# Minibinder mutations against a Synechococcales membrane protein

The target was a putative conserved membrane protein from Synechococcales.

Target sequence: MPPPGVSVPDGDAILKLERRSRSQGSGLTAPQMEGAWLLSRLWSRQQARPLAAAALLRPLAATLELHPGSDGALAVTNSVQLGRLQLRFDGAGELRGRRPLLLFWFERLQLRWGERLLLQKALQRPEPRALPFFALIATGQQGDGAWLVARGRGGGLALWQKAPLSRSSAAAPH

Starting binder sequence: MLTKKEFAKLLKENPDDFSEDAKEAIRKEAKTNSLKSAIKAQVYVIVLEQYEQGILAPGEDPSEFAKKLLKDIEPVIN

All structures and binding effects described here were inferred by computation, and none was measured.

## Helix 3 and its neighbouring segments

Round 1 introduced Glu52Asp, Gly54Ala and Ala57Phe into the binder. Glu52 had rested on target Leu42 and hydrogen-bonded to Ser44, while the two loop residues grazed target Pro132. The variant ranked far worse than the start. It could not be placed reliably on the target, so no contacts explained the loss.

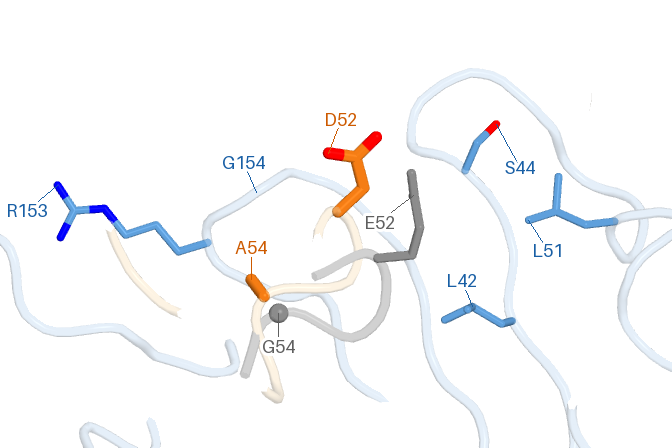
Glu52Asp and Gly54Ala near target Leu42, Ser44 and Arg153, with old side chains gray, new ones orange and target residues blue. In every panel, a dashed line is a polar contact in that particular model; the text follows the consensus of the predictions, so the two can differ.

Round 2 combined Leu35Tyr, Phe65Leu and Leu69Phe. Binder Leu35 had touched target Trp113; the other two shared target Leu109, with binder Phe65 also meeting target Phe89. Predicted affinity decreased sharply, and no dependable complex emerged. Reshaping these nonpolar contacts may have spoiled their fit.

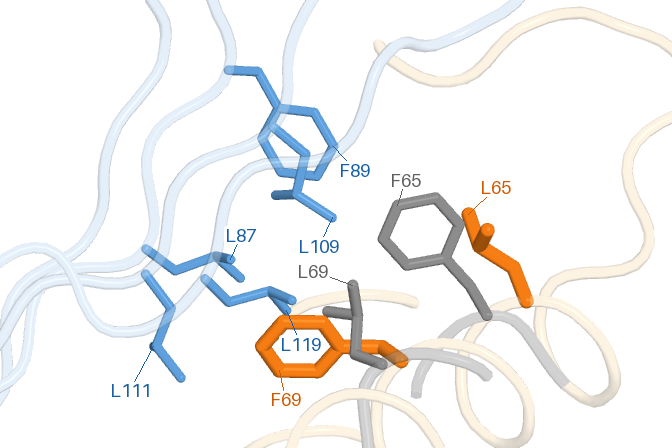
Leu69Phe and Phe65Leu beside target Phe89, Leu109 and Leu111.

In round 3, Ile39Arg, Glu49Arg and Gln50Leu replaced residues that had contacted, respectively, target Trp113, Leu42 and Leu60, and Asn78 and Val80. The result was far inferior by the score, and its binding mode was uncertain. Two arginines facing nonpolar surface were a plausible cause, though no mutation was isolated.

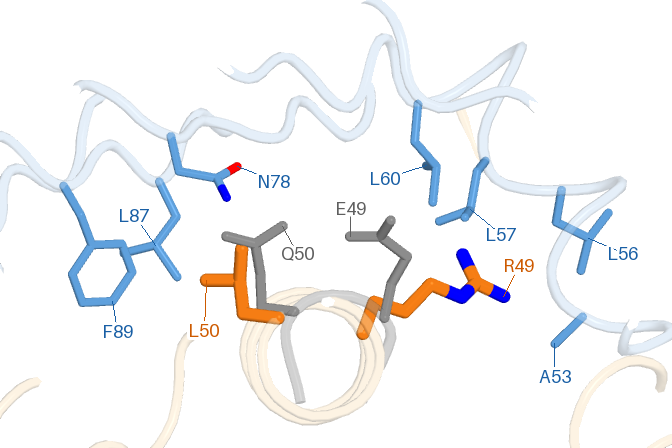
Glu49Arg and Gln50Leu near target Leu57, Leu60 and Asn78.

Round 4 tested Ala30Ile, Glu49Phe and Ala57Pro. Binder Glu49 had lain against target Leu42 and Leu60; the first alanine had no stable contact and the second only faint ones. Predicted affinity increased, and this became the working design. Phe49 kept both leucines and added target Ala53 and Leu57, while the other new residues made no lasting contact. Replacing a carboxylate with an aromatic ring in this greasy patch probably helped, although the gain belonged to all three mutations together.

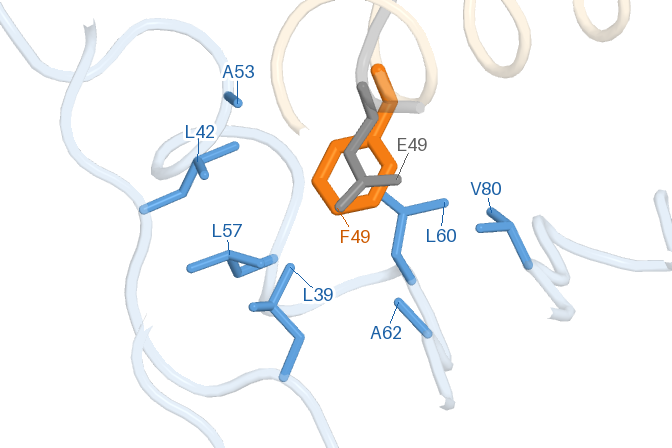
Glu49Phe among target Leu42, Ala53, Leu57 and Leu60.

Round 5 paired Ile46Asp with Ile77Phe. Binder Ile46 had nestled among target Val80, Leu82, Leu85 and Leu87, whereas binder Ile77 only brushed target Leu118. The pair ranked far worse than the working design and gave no trustworthy placement. Burying a charge among four hydrophobic side chains was the likeliest problem.

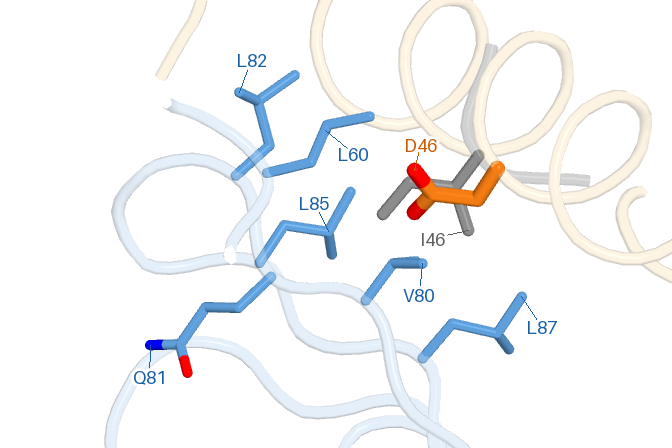
Ile46Asp facing target Val80, Leu82, Leu85 and Leu87.

## The end of helix 3 and the following loop

Round 6 brought Asn14Leu, Leu35Asn and Gly54Gln. The first two positions had touched target Ala52 and Trp113, respectively, and the glycine had skimmed target Phe104 and Pro132. The variant was inferior by the score. Gln54 hydrogen-bonded to the backbone of target Gly154, Gly155 and Gly156, but the other two positions disengaged, perhaps outweighing those bonds.

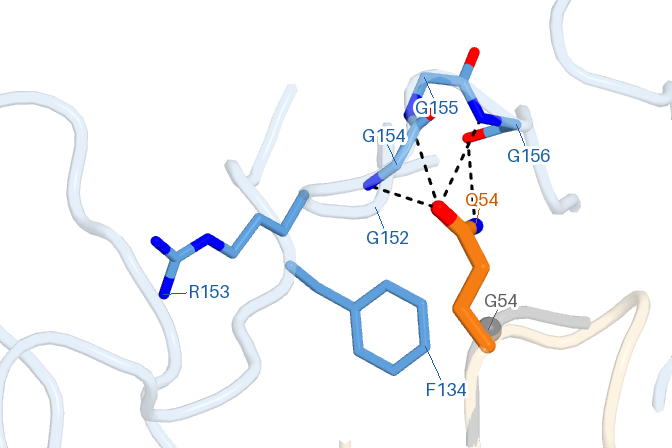
Gly54Gln beside target Gly154, Gly155 and Gly156.

Leu35Ile, Gln53Leu and Val76Phe followed in round 7, at positions that had met target Trp113, Leu39 and, lightly, Leu118. Predicted affinity decreased greatly. The binder shifted: Leu53 moved against target Leu42 and Phe134, and binder Phe76 covered target Leu118 and Leu119. Established contacts with target Leu82 and Trp113 were lost, suggesting that the new packing came at the expense of the original seating.

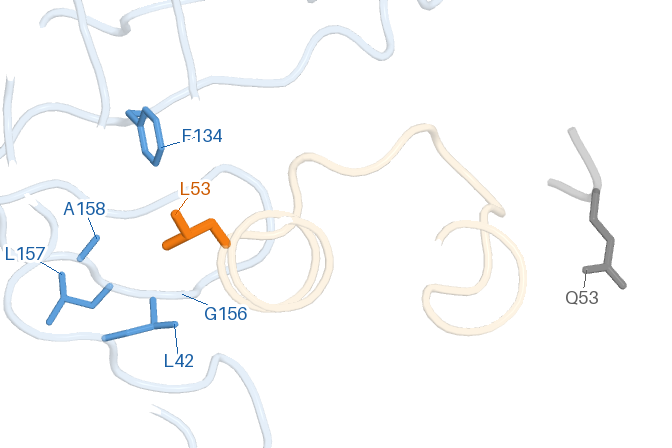
Gln53Leu near target Leu42, Phe134 and Leu157, with the earlier binder superimposed on the new pose.

Round 8 comprised Ala38Met, Gln53Tyr and Ile73Val. The alanine had grazed target Trp113, the glutamine had touched target Leu39, and the isoleucine had spanned target Leu111, Leu118 and Leu119. This design ranked far worse. Tyr53 gained a hydrogen bond to target Trp160, but binder Val73 held only target Leu119. Thinner packing on helix 4 or the bulk of tyrosine could have been responsible.

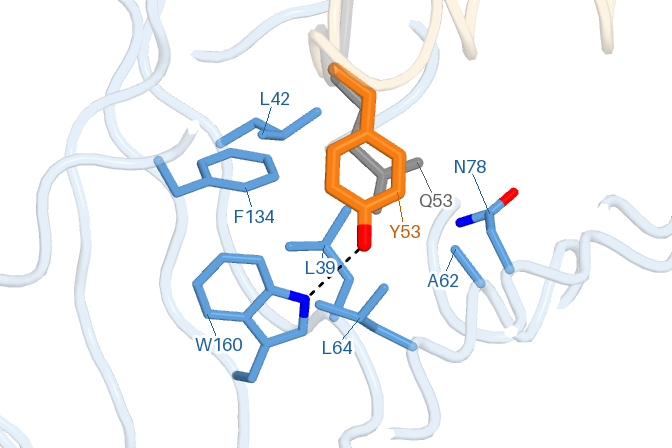
Gln53Tyr near target Leu39, Phe134 and Trp160.

Round 9 made Asp17Asn, Glu52Lys and Leu69Met. The aspartate had only skirted target Arg49 and Ala52, while the others rested on target Leu42 and Leu109, respectively. Predicted affinity decreased. Lys52 scarcely reached target Leu42, and binder Met69 switched to target Leu111 and Leu119. A more positive binder surface near target Arg49 may have been unfavorable.

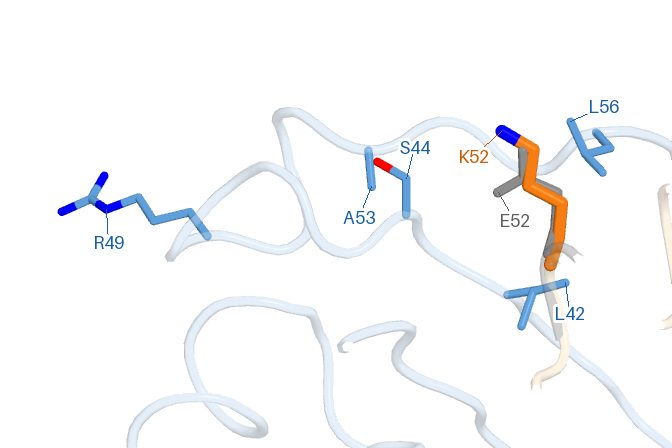
Glu52Lys near target Leu42, Ser44 and Arg49.

Round 10 joined Asn33Gly, at a loop position without stable contacts, to Gln50Leu. Binder Gln50 had hydrogen-bonded to target Asn78 and leaned on Val80. The pair was superior by the score and was carried forward. Leu50 gave up the hydrogen bond but contacted target Val80, Leu87 and Phe89, a largely nonpolar site that probably suited leucine better than an amide. The same mutation had been part of round 3, where its companions likely masked any benefit.

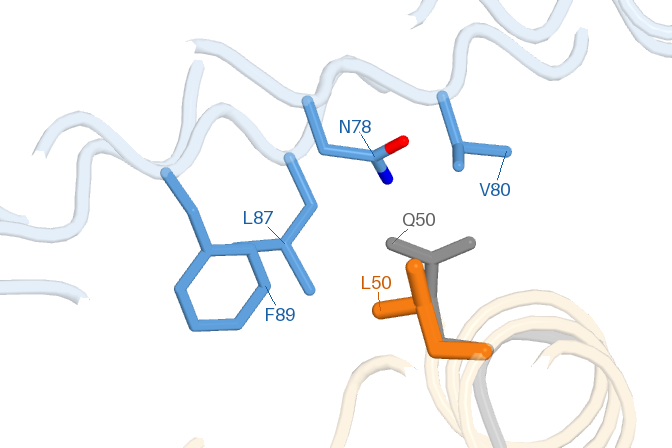
Gln50Leu among target Asn78, Val80, Leu87 and Phe89.

In round 11 the mutations were Phe7Tyr, Glu52Ala and Pro58Glu. Binder Phe7 had no regular partner, Glu52 hydrogen-bonded to target Ser44, and the proline lay along target Ala130, Leu131, Pro132 and Arg153. The variant ranked better and became the working design. Glu58 formed a salt bridge with target Arg153 and a backbone hydrogen bond with Ala130. Binder Ala52 met target Pro50, and binder Asp16 paired with target Arg49; the tyrosine stayed out of contact. The new charge pairs plausibly contributed, though the mutations were not separated.

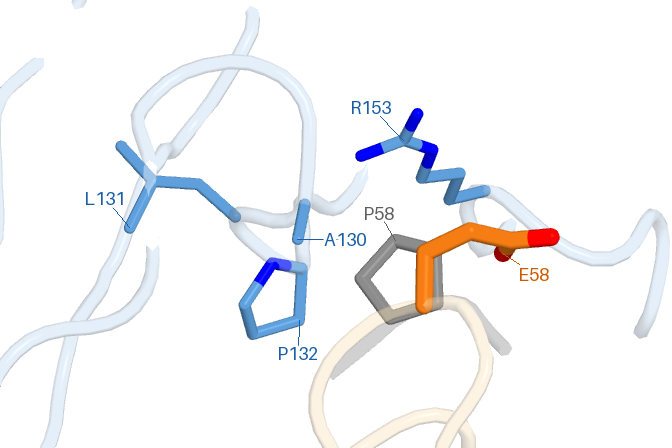
Pro58Glu beside target Ala130, Pro132 and Arg153.

## The hydrophobic face and its polar rim

Round 12 applied Leu10Tyr, Asn14Gln and Gln42Phe. The leucine had touched target Leu56, the asparagine target Ala52, and the glutamine target Leu82, Leu85 and Trp113. Predicted affinity decreased steeply. No credible complex was obtained, so crowding by the two aromatic rings remained a guess.

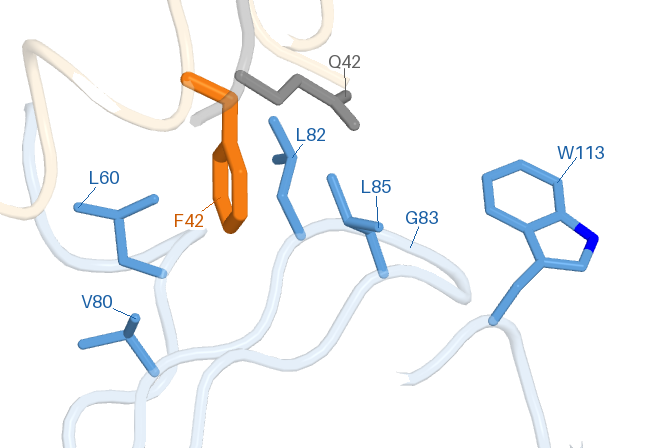
Gln42Phe near target Leu82, Leu85 and Trp113.

Round 13 tried Gln53Leu, Pro57Ala and Glu58Lys. Binder Gln53 now hydrogen-bonded to target Asn78 besides touching Leu39; the proline rested on target Pro126, and the glutamate paired with target Arg153. The design was far inferior by the score. Binder Ala57 kept its contact, but the hydrogen bond and salt bridge vanished. Lysine was probably a poor neighbour for the positively charged arginine.

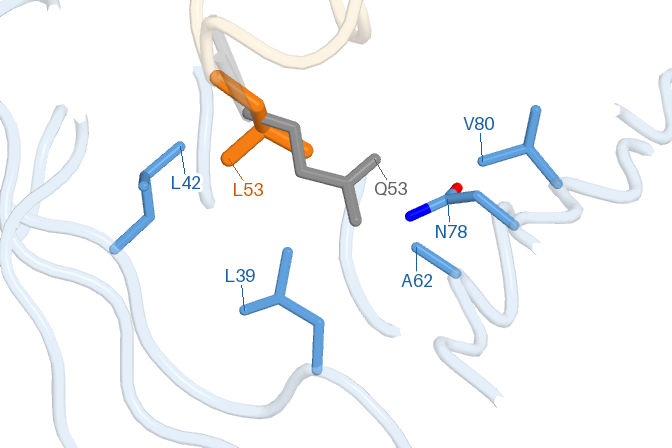
Gln53Leu near target Leu39, Leu42 and Asn78.

Ile39Ala and Ile77Val made up round 14. Binder Ile39 had bridged target Trp113 and Leu118, and binder Ile77 had just reached the latter. The variant ranked worse. Ala39 retained only the tryptophan and Val77 remained marginal, so reduced hydrophobic coverage was a reasonable explanation.

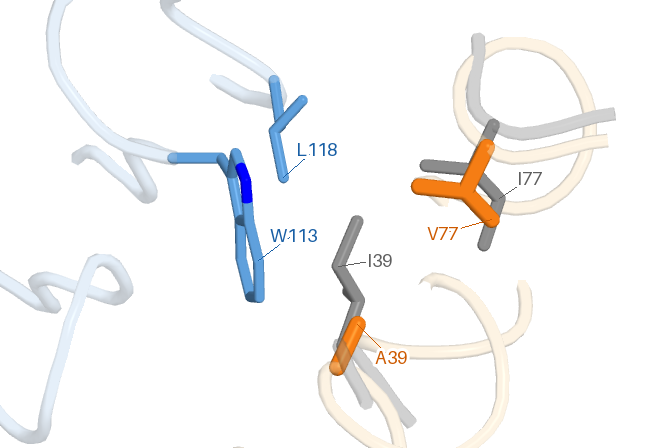
Ile39Ala and Ile77Val beside target Trp113 and Leu118.

Round 15 introduced Glu6Gln, Leu50Arg and Phe65Leu. The glutamate had formed a salt bridge with target Arg58; both other residues touched target Phe89, the leucine also meeting Val80 and Leu87. A large decrease in predicted affinity followed. Binder Gln6 and Leu65 lost contact, while Arg50 hydrogen-bonded to target Asn78. That bond probably could not repay the cost of placing a charge against target Leu87 and Phe89.

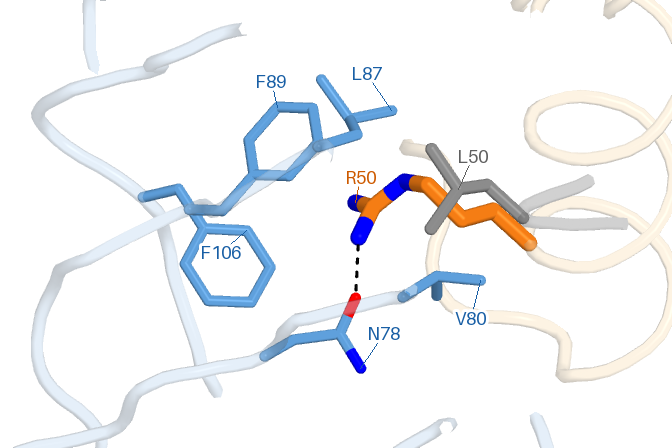
Leu50Arg among target Asn78, Leu87 and Phe89.

## Around the target's Arg49 loop

Round 16 combined Leu48Tyr, Tyr51Ser and Gln53Leu. The first two positions had pressed on target Pro50, and the third had engaged target Leu39 and Asn78. By the score, the result was inferior. Binder Tyr48 and Ser51 both let go of the proline, and Leu53 could not hydrogen-bond to target Asn78. Either loss could have mattered.

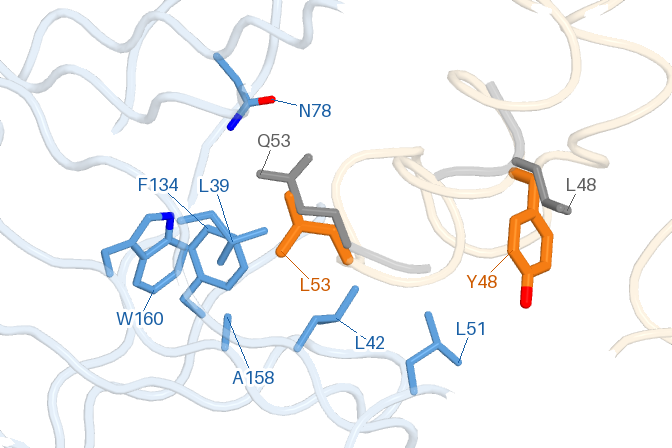
Gln53Leu and Leu48Tyr near target Leu39, Leu51 and Asn78.

Round 17 tested Asp17Lys and Ile77Ala. By then, binder Asp17 held a salt bridge to target Arg49 and hydrogen bonds to the backbone of Leu51 and Ala52; the isoleucine still only grazed target Leu118. Predicted affinity decreased. Lys17 merely brushed target Leu51, binder Ala77 made no stable contact, and binder Asp16 also lost its salt bridge. Charge reversal probably loosened this loop.

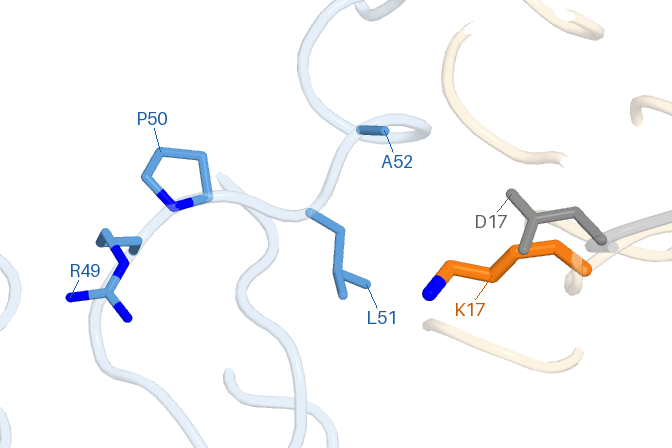
Asp17Lys beside target Arg49, Pro50, Leu51 and Ala52.

Round 18 placed Asn14Tyr, Ile39Tyr and Val43Phe at positions that had contacted, respectively, target Ala52, Trp113 and Leu118, and Leu85. The design ranked far worse. Tyr14 added target Leu51 and Ala55, but binder Tyr39 lost target Leu118 and binder Phe43 traded target Leu85 for Leu111. The rings may have been too large for the helix 3 face.

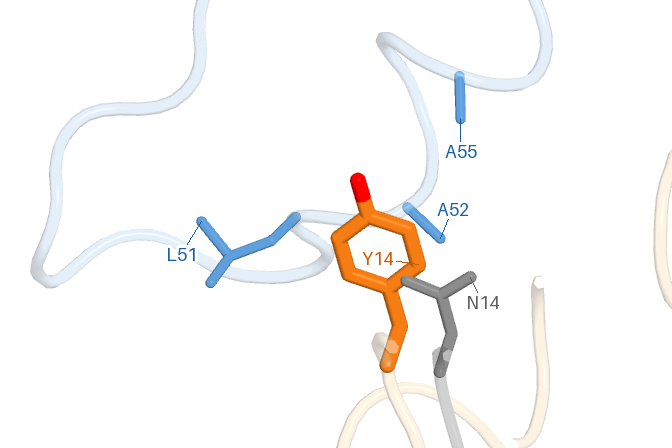
Asn14Tyr near target Leu51, Ala52 and Ala55.

## The whole interface

The best design was the working design from round 11, which ranked far better than the start. It carried Phe7Tyr, Ala30Ile, Asn33Gly, Glu49Phe, Gln50Leu, Glu52Ala, Ala57Pro and Pro58Glu, and its interface was predicted with confidence.

Final binder sequence: MLTKKEYAKLLKENPDDFSEDAKEAIRKEIKTGSLKSAIKAQVYVIVLFLYAQGILPEGEDPSEFAKKLLKDIEPVIN

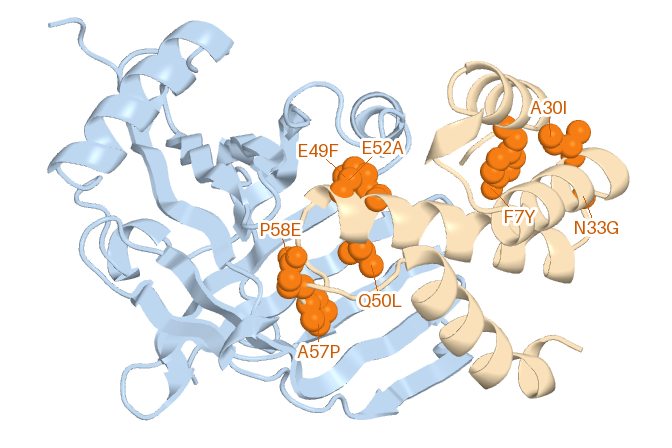
The final complex, with the target pale blue, the binder pale orange and side chains that differ from the start as orange spheres.

The predictions favored a hydrophobic centre on binder helix 3: Ile46 against target Val80, Leu82, Leu85 and Leu87; phenylalanine at 49 against target Leu42, Leu57 and Leu60; and leucine at 50 reaching target Phe89. Medium-sized aliphatic residues at binder positions 35, 39, 43, 69 and 73 covered the adjoining target strands, including Trp113 and Leu118, while binder Phe65 met target Phe89.

At the rim, the predictions favored acidic residues facing the target's arginines: binder Glu6 for Arg58, binder Asp16 and Asp17 for Arg49, and binder Glu58 for Arg153. They also favored keeping binder Gln42, Gln53 and Gly54, since every variant that replaced one ranked worse.

Because mutations came in groups, these preferences were inferences. The predictions disfavored designs that put charge into the hydrophobic centre, placed lysine near the target's arginines, shortened binder residues 39, 65 or 73, or introduced aromatic rings at binder positions 39, 42 or 43.